The target is a SnoaL-like domain-containing protein from Actinomycetes.

Target sequence: MHDFVEHALELLLKHDMAGFAGLWAEDGVLEFPFAGPGYPKRVEGRDAIREYLRDYPNLLDIREVTAKTVHETTDPGVVVVEFTVAGVVVATQKPYELSYIAVITVEGGEIRTYRDYWSPLAAAEVIGGVEELTAAFTGGDRG

Starting minibinder: QSKYEITVKEAIVVQRFFIKKQNGDDDDDDDDDDNFAKAILKRYKKDYGINGLIHLLAFFFFP

Co-folded model of the target and the binder:
Amino acid sequence: MHDFVEHALELLLKHDMAGFAGLWAEDGVLEFPFAGPGYPKRVEGRDAIREYLRDYPNLLDIREVTAKTVHETTDPGVVVVEFTVAGVVVATQKPYELSYIAVITVEGGEIRTYRDYWSPLAAAEVIGGVEELTAAFTGGDRG
Amino acid sequence: QSKYEITVKEAIVVQRFFIKKQNGDDDDDDDDDDNFAKAILKRYKKDYGINGLIHLLAFFFFP
């Protein structure tokens, strides 16, 4: 499990989103347990996950994994990963840091499920100017 | 069933529009994808308000 996690994080650091999505089984699932109301709580299938992740590096330029703890569980196919990434917010070119928890089920060397946990409040602060973002969309109604 | 639930495809459209807006891309043309993204965001905001919209936008932060 440690080597699998290390490889996965290396793909993120390379901005290889297609390769990262390739770690899922063809019918594997990405889940968002902290998703807000009305947002999808899961993305089903490797192809859909690849499309979903494609443009992520254009939002956050991940440059470093600053902390990583891998917790093996009593289920040999399930691992819990705590990790922190640092890099640059593309829009502002300012440094950022975000921490995540991933609960990953691996079967036959492929991801069956990936539960992705992070603080939406921390993410909103990293973007900066949450008011500017909401204003751009609240005032965008031409009618 | 009165509340809007965004599909994965719609989430991708909104994500790409958000990234374009944030990066200051000069293509502010009213193309079909931009108009579609704006319609999604307006409908989402109608059901979930400003606070819901903030959570939606912050949720694009998958590592």
């Amino acid at each position: 499990m440690h080597d699998f996690v290390e490889h996965a994080l290396e793909l993120l650091l390379k901005h290889d989103m297609a390769g990262f999505a390739g770690l899922w089984a063809e019918d594997g699932v990405l889940e968002f347990p902290f998703a807000g109301p009305g947002y999808p709580k899961r993305v089903e299938g490797r192809d859909a996950i690849r499309e979903y992740l494609r443009d992520y590096p254009n939002l956050l330029d991940i440059r470093e994994v600053t902390a990583k703890t891998v917790h093996e569980t009593t289920d040999p196919g399930v691992v819990v990963v705590e990790f922190t990434v640092a890099g640059v917010v593309v829009a502002t070119q300012k440094p950022y840091e975000l921490s995540y928890i991933a609960v990953i089920t691996v079967e036959g060397g492929e991801i069956r499920t990936y539960r992705d946990y992070w603080s939406p409040l921390a993410a909103a602060e990293v973007i900066g100017g949450v008011e500017e973002l909401t204003a751009a969309f609240t005032g965008g109604d031409r009618g | 069933q009165s509340k809007y639930e965004i599909t994965v495809k719609e989430a991708i459209v909104v994500q790409r529009f958000f990234i374009k807006k944030q990066n200051g891309d000069d293509d502010d043309d009213d193309d079909d994808d931009d108009n579609f993204a704006k319609a999604i965001l307006k409908r989402y905001k109608k059901d979930y308000g400003i606070n819901g919209l903030i959570h939606l936008l912050a949720f694009f932060f998958f590592p």

All structures and effects on binding here are computed predictions, not measurements.

Is R16M/F59Y/F61H favourable or unfavourable for binding? Strongly unfavourable, the prediction says, so the starting design remains the template. The candidate cannot be placed reliably on the target. Methionine cannot keep binder Arg16's salt bridges to target Glu51 and Asp55, and the other mutations bring polar groups to largely hydrophobic sites. Any of these could contribute.

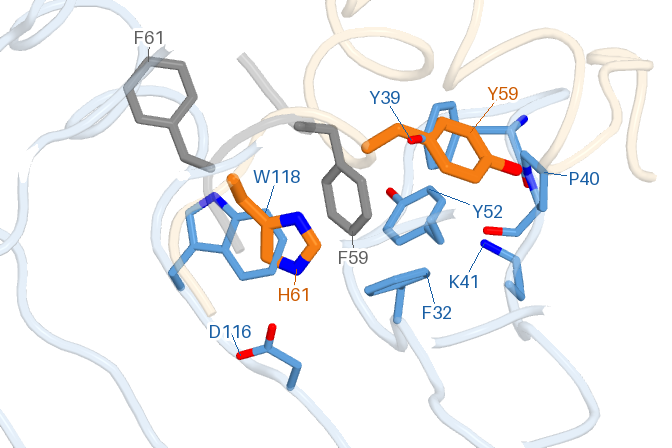
F61H and F59Y laid onto the template's pose near target Phe32, Tyr39 and Trp118, with old side chains gray, new ones orange and target residues blue. The close-ups each come from a single predicted structure, whose polar contacts are dashed; a bond that most other predictions lack is treated as absent in the text.

Can I12M/R16L/F61Y be regarded as beneficial for engaging the target? No, it is predicted to be highly detrimental, and no dependable binding mode emerges. Binder position 16 again loses its charge, while Ile12's fit against target Glu51 and Tyr52 may be disturbed. The added hydroxyl may also suit target Leu59, Leu60 and Leu98 poorly.

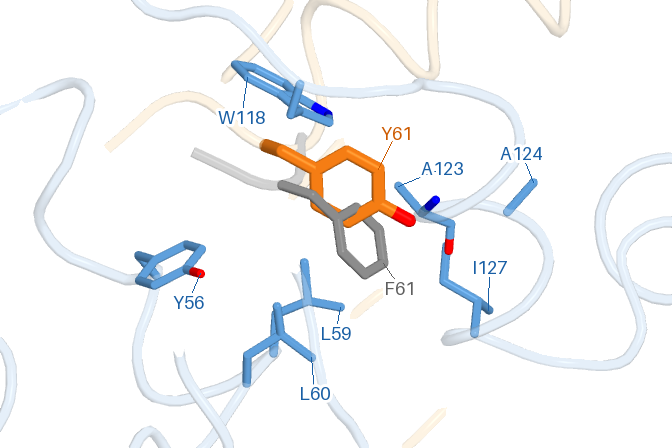
F61Y laid onto the template's pose near target Leu59, Leu60 and Trp118.

What's the likely effect of A11L/F17N/F59Y? A large predicted loss in binding. Binder Leu11 still meets target Tyr39 and Pro40, but Asn17 gives up phenylalanine's contact with target Phe137. Binder Tyr59 gains hydrogen bonds to the backbone of target Phe34 and Ala35, while bonds to target Asn58 and Tyr100 disappear elsewhere. New hydrogen bonds do not guarantee a better interface.

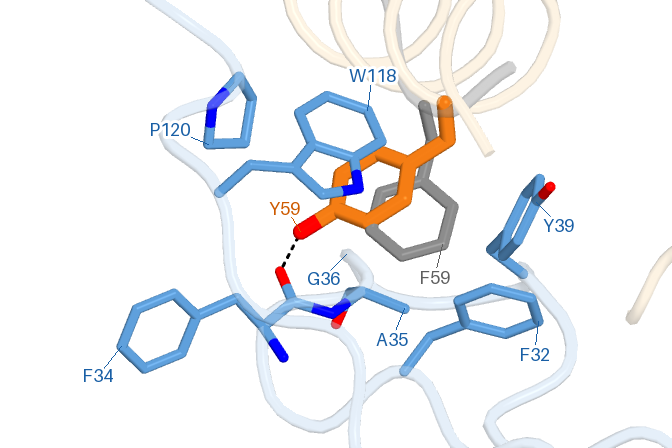
F59Y beside target Phe34, Ala35, Tyr39 and Trp118.

How does R16K/Y48N/F59M change affinity for the target? It is expected to lower it sharply. Binder Lys16 keeps the positive charge yet loses the salt bridges to target Glu51 and Asp55, and stays near the like charge of target Arg54. Arginine's reach and geometry may therefore matter. Binder Asn48 also only grazes target Pro37, and binder Met59 no longer reaches target Phe34.

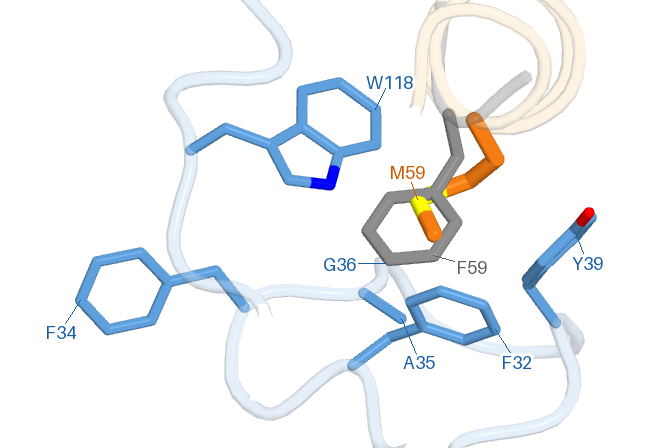
F59M among target Phe32, Phe34, Tyr39 and Trp118.

Is E5S/F62W/P63A worth making? Probably not; binding is predicted to fall steeply, with no reliable placement of the binder. In the template, binder Phe62 sits among target Phe20, Leu30, Leu53 and Trp118, and binder Pro63 rests against target Phe83 and Tyr100. Tryptophan might crowd this pocket, and alanine might loosen the tail. Binder Glu5 has little contact to lose.

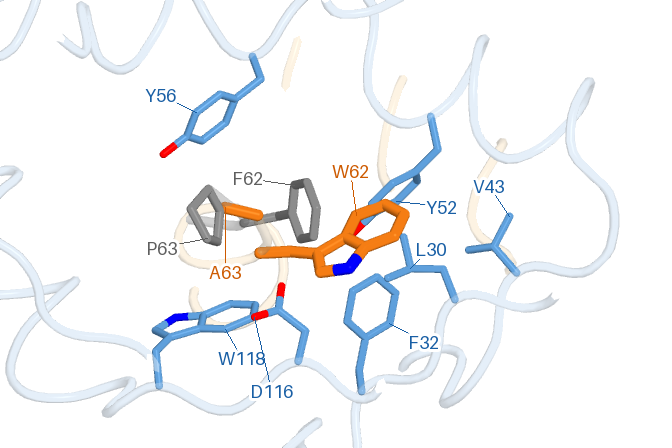
F62W and P63A laid onto the template's pose near target Leu30, Tyr56 and Trp118.

After F18W/N23A/L41D, does the binder hold the target more or less avidly? Far less avidly, by prediction, and the modelled complex is too uncertain to read. The template's Phe18 and Leu41 both touch target Phe137, so a bulkier ring or a charged aspartate could disrupt that hydrophobic patch. Alanine also cannot reproduce binder Asn23's hydrogen bond to the backbone of target Asn58.

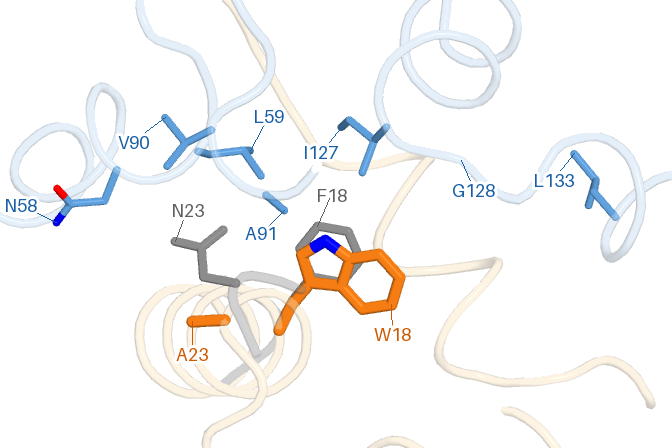
F18W and N23A with target Asn58, Leu59, Ile127 and Leu133.

Is F18H/N23D/F62P favourable or unfavourable for binding? Unfavourable, as computed. Binder His18 touches only target Gly129, whereas phenylalanine reaches target Leu59, Ile127, Leu133 and Phe137. Binder Asp23 makes no lasting contact, and binder Pro62, which has no backbone NH, loses the hydrogen bond to target Tyr56. Both packing and polar losses plausibly count.

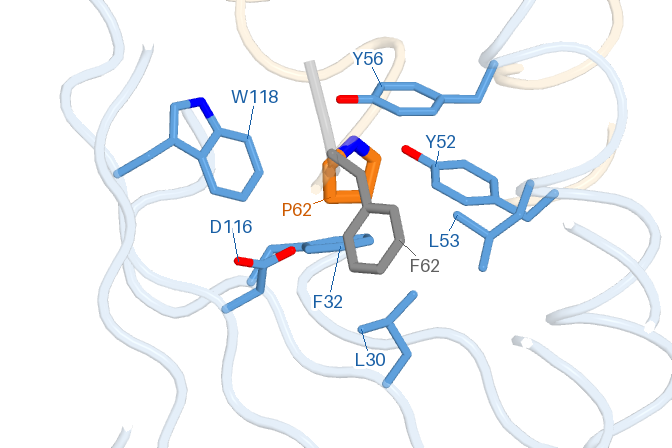
F62P among target Phe32, Tyr52, Tyr56 and Trp118.

Can E5S/Y48F/F62T be considered beneficial for engaging the target? No, it is modelled as very detrimental. Binder Ser5 touches target Gly38, and binder Phe48 preserves the contacts with target Pro37 and Gly38. The clearest change is at binder Thr62, which loses target Phe20, Leu30 and Leu53 and the bond to Tyr56. A polar, branched residue may fit poorly here, although its effect is not isolated.

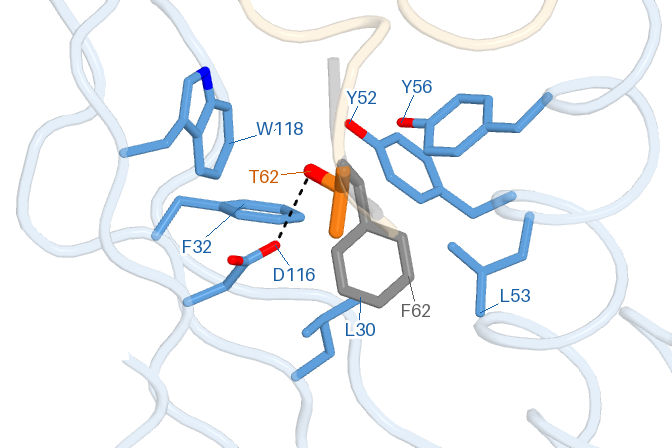
F62T near target Phe32, Asp116 and Trp118.

What is I6V/Q15L/R16N likely to do? A large loss in binding is predicted, and the candidate finds no convincing position. Binder Ile6 bonds to target Gly38 through its backbone, as valine also could, and binder Gln15 hardly engages the target. That leaves the loss of binder Arg16's salt bridges as the most plausible cause.

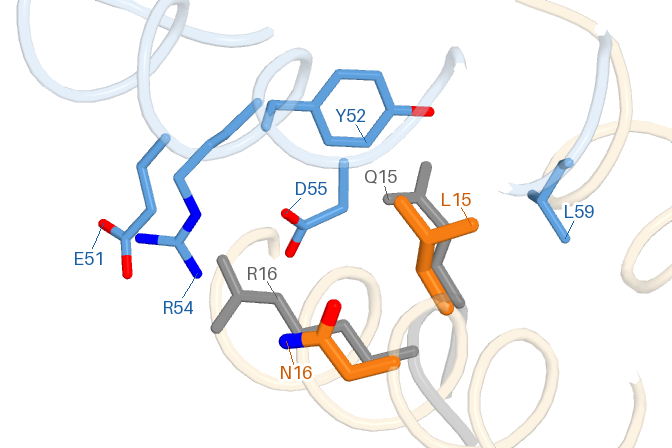
R16N and Q15L with target Glu51, Tyr52, Arg54 and Asp55.

How does Q22M/K38R/F61A change affinity? It is predicted to raise it, and this candidate becomes the template. Binder Met22 trades glutamine's contacts with target Ala91 and Leu133 for Gly129, Glu132 and Phe137, while binder Arg38 brushes target Phe137. Binder Ala61 keeps only light contacts where phenylalanine packs extensively. Removing the ring may let the binder settle differently, since its Phe18 gains target Gly129 and its Leu41 gains target Leu133, but no single mutation can take the credit.

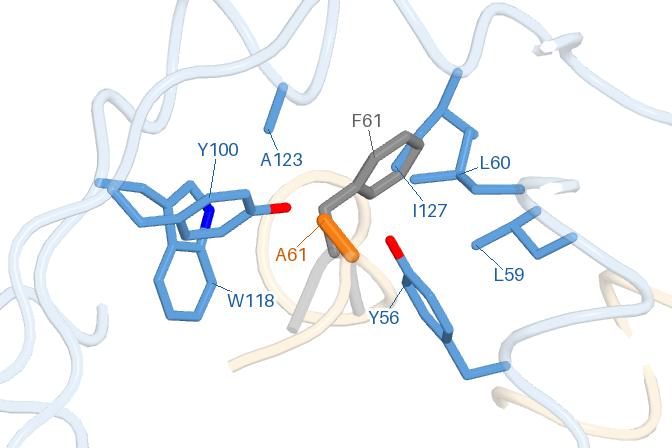
F61A among target Leu60, Tyr100, Trp118 and Ile127.

Would R16N/F17L/M22I be worth adding? Probably not; binding is expected to fall. Binder Asn16 only skims target Asp55, leaving no salt bridges, and binder Leu17 loses hold of target Phe137. Binder Ile22 keeps target Glu132 and gains Ala91, but also leaves Gly129 and Phe137. The binder's first helix thus seems to loosen at both a charged and a hydrophobic patch.

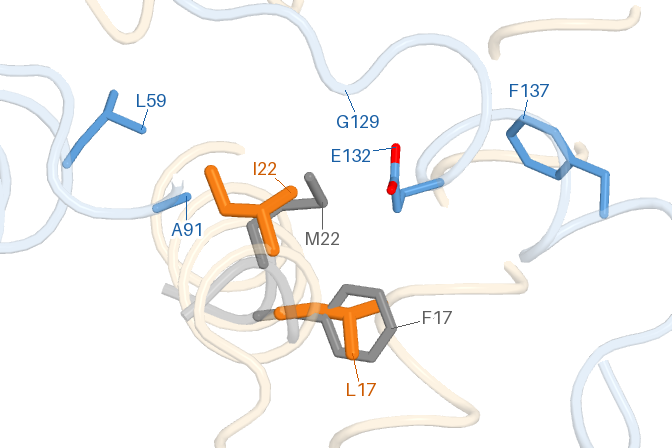
M22I and F17L with target Ala91, Glu132 and Phe137.

After K45Y/F59A/P63I, is the target bound more or less avidly? More avidly, the prediction suggests, and these mutations join the template. Where the previous template's Pro63 touches only target Asp116, Ile63 reaches target Leu12, Tyr56, Phe83 and Tyr100, and its backbone bonds to target Tyr114 and Asp116. Binder Ala59 retains only target Tyr39, while binder Tyr45 exchanges hydrogen bonds to target Thr134 and Thr138 for packing against Phe137. Better filling of the pocket by the tail may outweigh these losses.

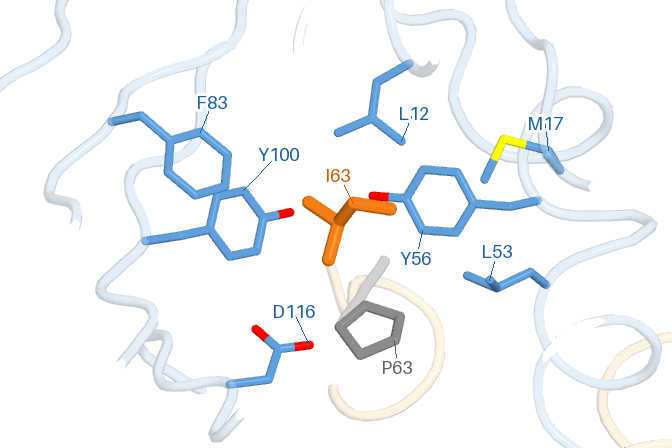
P63I among target Leu12, Tyr56, Phe83 and Tyr100.

Is A11Y/R16Y/Y44R favourable or unfavourable for binding? It is computed to be strongly unfavourable. Binder Tyr11 lies against target Tyr52 instead of Tyr39 and Pro40, and binder Tyr16 forfeits the salt bridges. Binder Arg44 keeps the hydrogen bond to target Pro37 and adds one to Tyr39, which apparently cannot compensate.

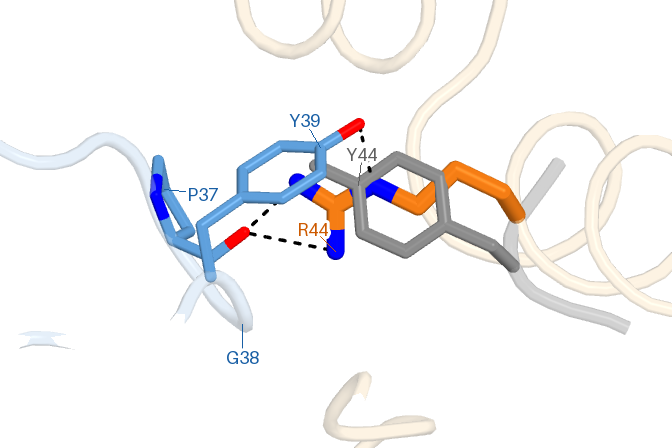
Y44R beside target Pro37, Gly38 and Tyr39.

Can F18M/K42R/F62A be regarded as beneficial? No, it is predicted to be inconsequential, and the template stays. Binder Met18 keeps only target Leu133, and binder Ala62 only target Phe32 and Trp118. New hydrogen bonds may offset this: binder Arg42 bonds to the backbone of target Phe137, and the backbone of binder Ala61 takes over the bond to target Tyr56. In this setting, a ring at binder position 62 appears dispensable.

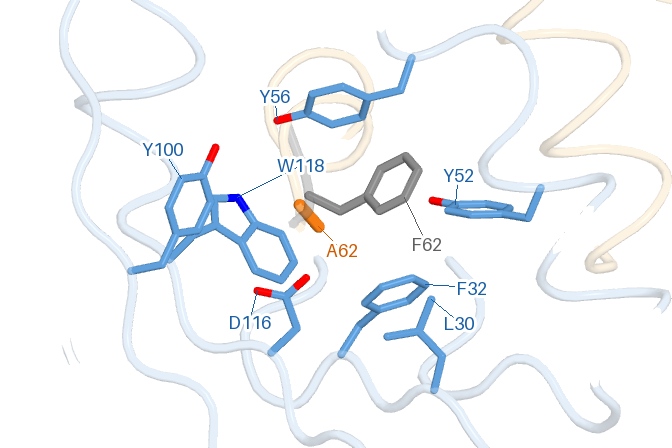
F62A near target Phe32, Tyr56 and Trp118.

What's the likely effect of K21L/Y44E/L57W? A large loss in modelled binding. Binder Leu21 gains target Leu133, and binder Trp57 spreads over target Ile127 and Gly129. However, binder Glu44 loses tyrosine's hydrogen bond to target Pro37, and binder Arg38 loses its bond to target Ala136. A weaker grip on the target loop, or displacement by the bulky tryptophan, could be responsible.

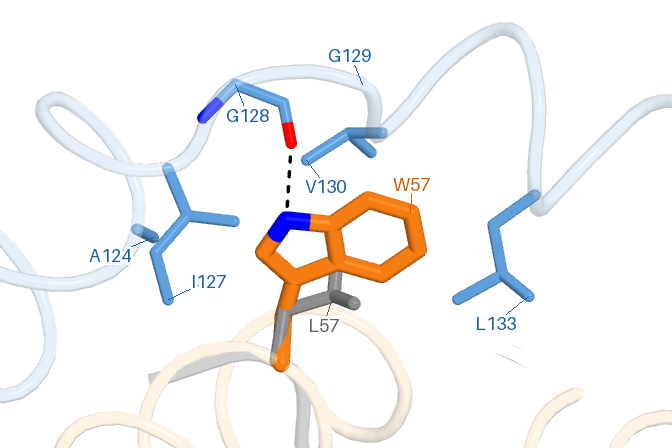
L57W against target Ile127, Gly128, Val130 and Leu133.

How does I6M/L53I/L57V change affinity? It probably leaves it unchanged, by prediction, so the template is kept. Binder Met6 preserves the backbone bond to target Gly38, binder Ile53 still meets target Phe137, and binder Val57 keeps target Val130 while swapping Leu133 for Ile127. These sites seem to tolerate modest hydrophobic exchanges.

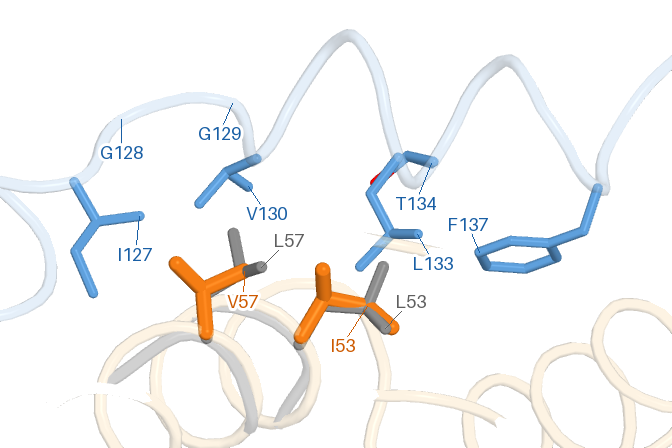
L57V and L53I with target Ile127, Val130, Leu133 and Phe137.

Is E5M/A11Q/Y48M worth trying? Probably not; a steep fall in binding is predicted. Binder Met5 gains packing with target Gly38, which binder Met48 loses. Binder Gln11 bonds to target Tyr39, but neither it nor binder Ile6 now reaches target Pro40. These small shifts do not readily explain so large a drop, though a bigger residue at binder position 11 may unseat the target loop.

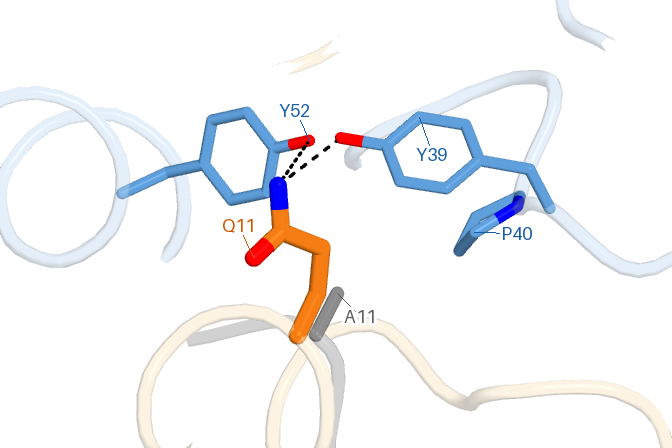
A11Q beside target Tyr39, Pro40 and Tyr52.

After Y45R/A58D/F62L, does the binder bind more or less avidly? Less avidly, according to the prediction. Binder Arg45 has no stable partner, and binder Arg38 also lets go of target Ala136 and Phe137. Binder Asp58 brings a charge beside target Pro120 and loses Ala124, while binder Leu62 loses target Trp118. Reduced hydrophobic contact at several sites is a reasonable explanation.

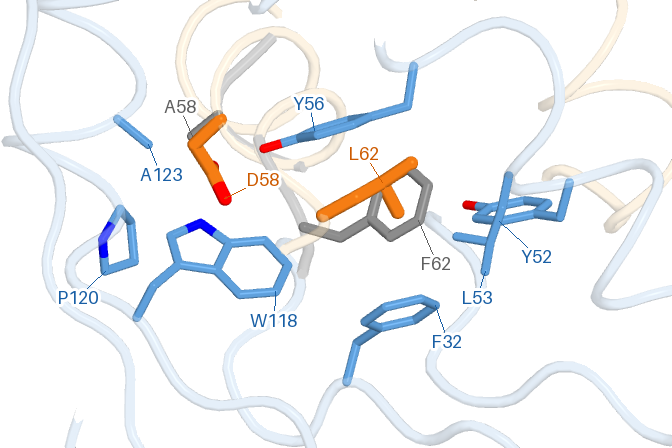
F62L and A58D near target Phe32, Tyr56, Trp118 and Pro120.

The best design carries Q22M/K38R/K45Y/F59A/F61A/P63I. It is predicted to bind far better than the start, with a confidently modelled interface.

Final sequence: QSKYEITVKEAIVVQRFFIKKMNGDDDDDDDDDDNFARAILKRYYKDYGINGLIHLLAAFAFI

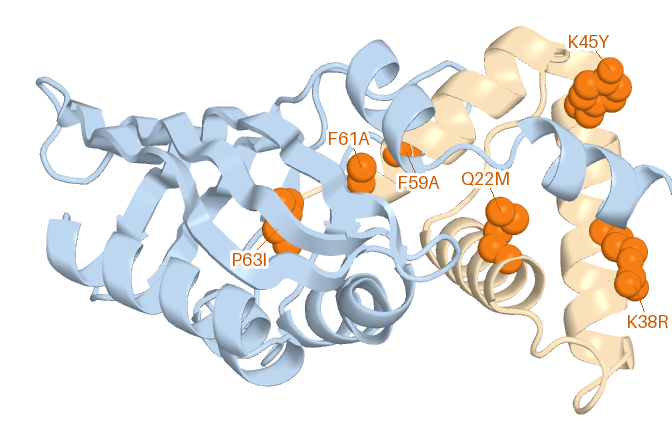
The final complex, with the target pale blue, the binder pale orange and side chains that differ from the start as orange spheres.

The predictions favour a binder whose tail enters the target's aromatic pocket without excess bulk. That means alanine at binder positions 59 and 61, and isoleucine at 63 reaching target Leu12, Phe83 and Tyr100, with the tail's backbone supplying hydrogen bonds. Phenylalanine suits binder position 62, and alanine is tolerated in one combination. Along the target helix bearing Leu133 and Phe137, the favoured surface is mostly hydrophobic: binder Phe17, Phe18, Met22, Leu41 and Tyr45, with aliphatic residues at 53 and 57 and Arg38 bonding to the target backbone.

The predictions also favour keeping binder Arg16 opposite target Glu51 and Asp55, and binder Ala11, Tyr44 and Tyr48 against the target loop from Pro37 to Pro40. Every candidate that replaces one of these fares worse. So do those with tryptophan at binder positions 18, 57 or 62, or aspartate at 41 or 58. Because the mutations come in groups, each of these preferences is an inference from combinations.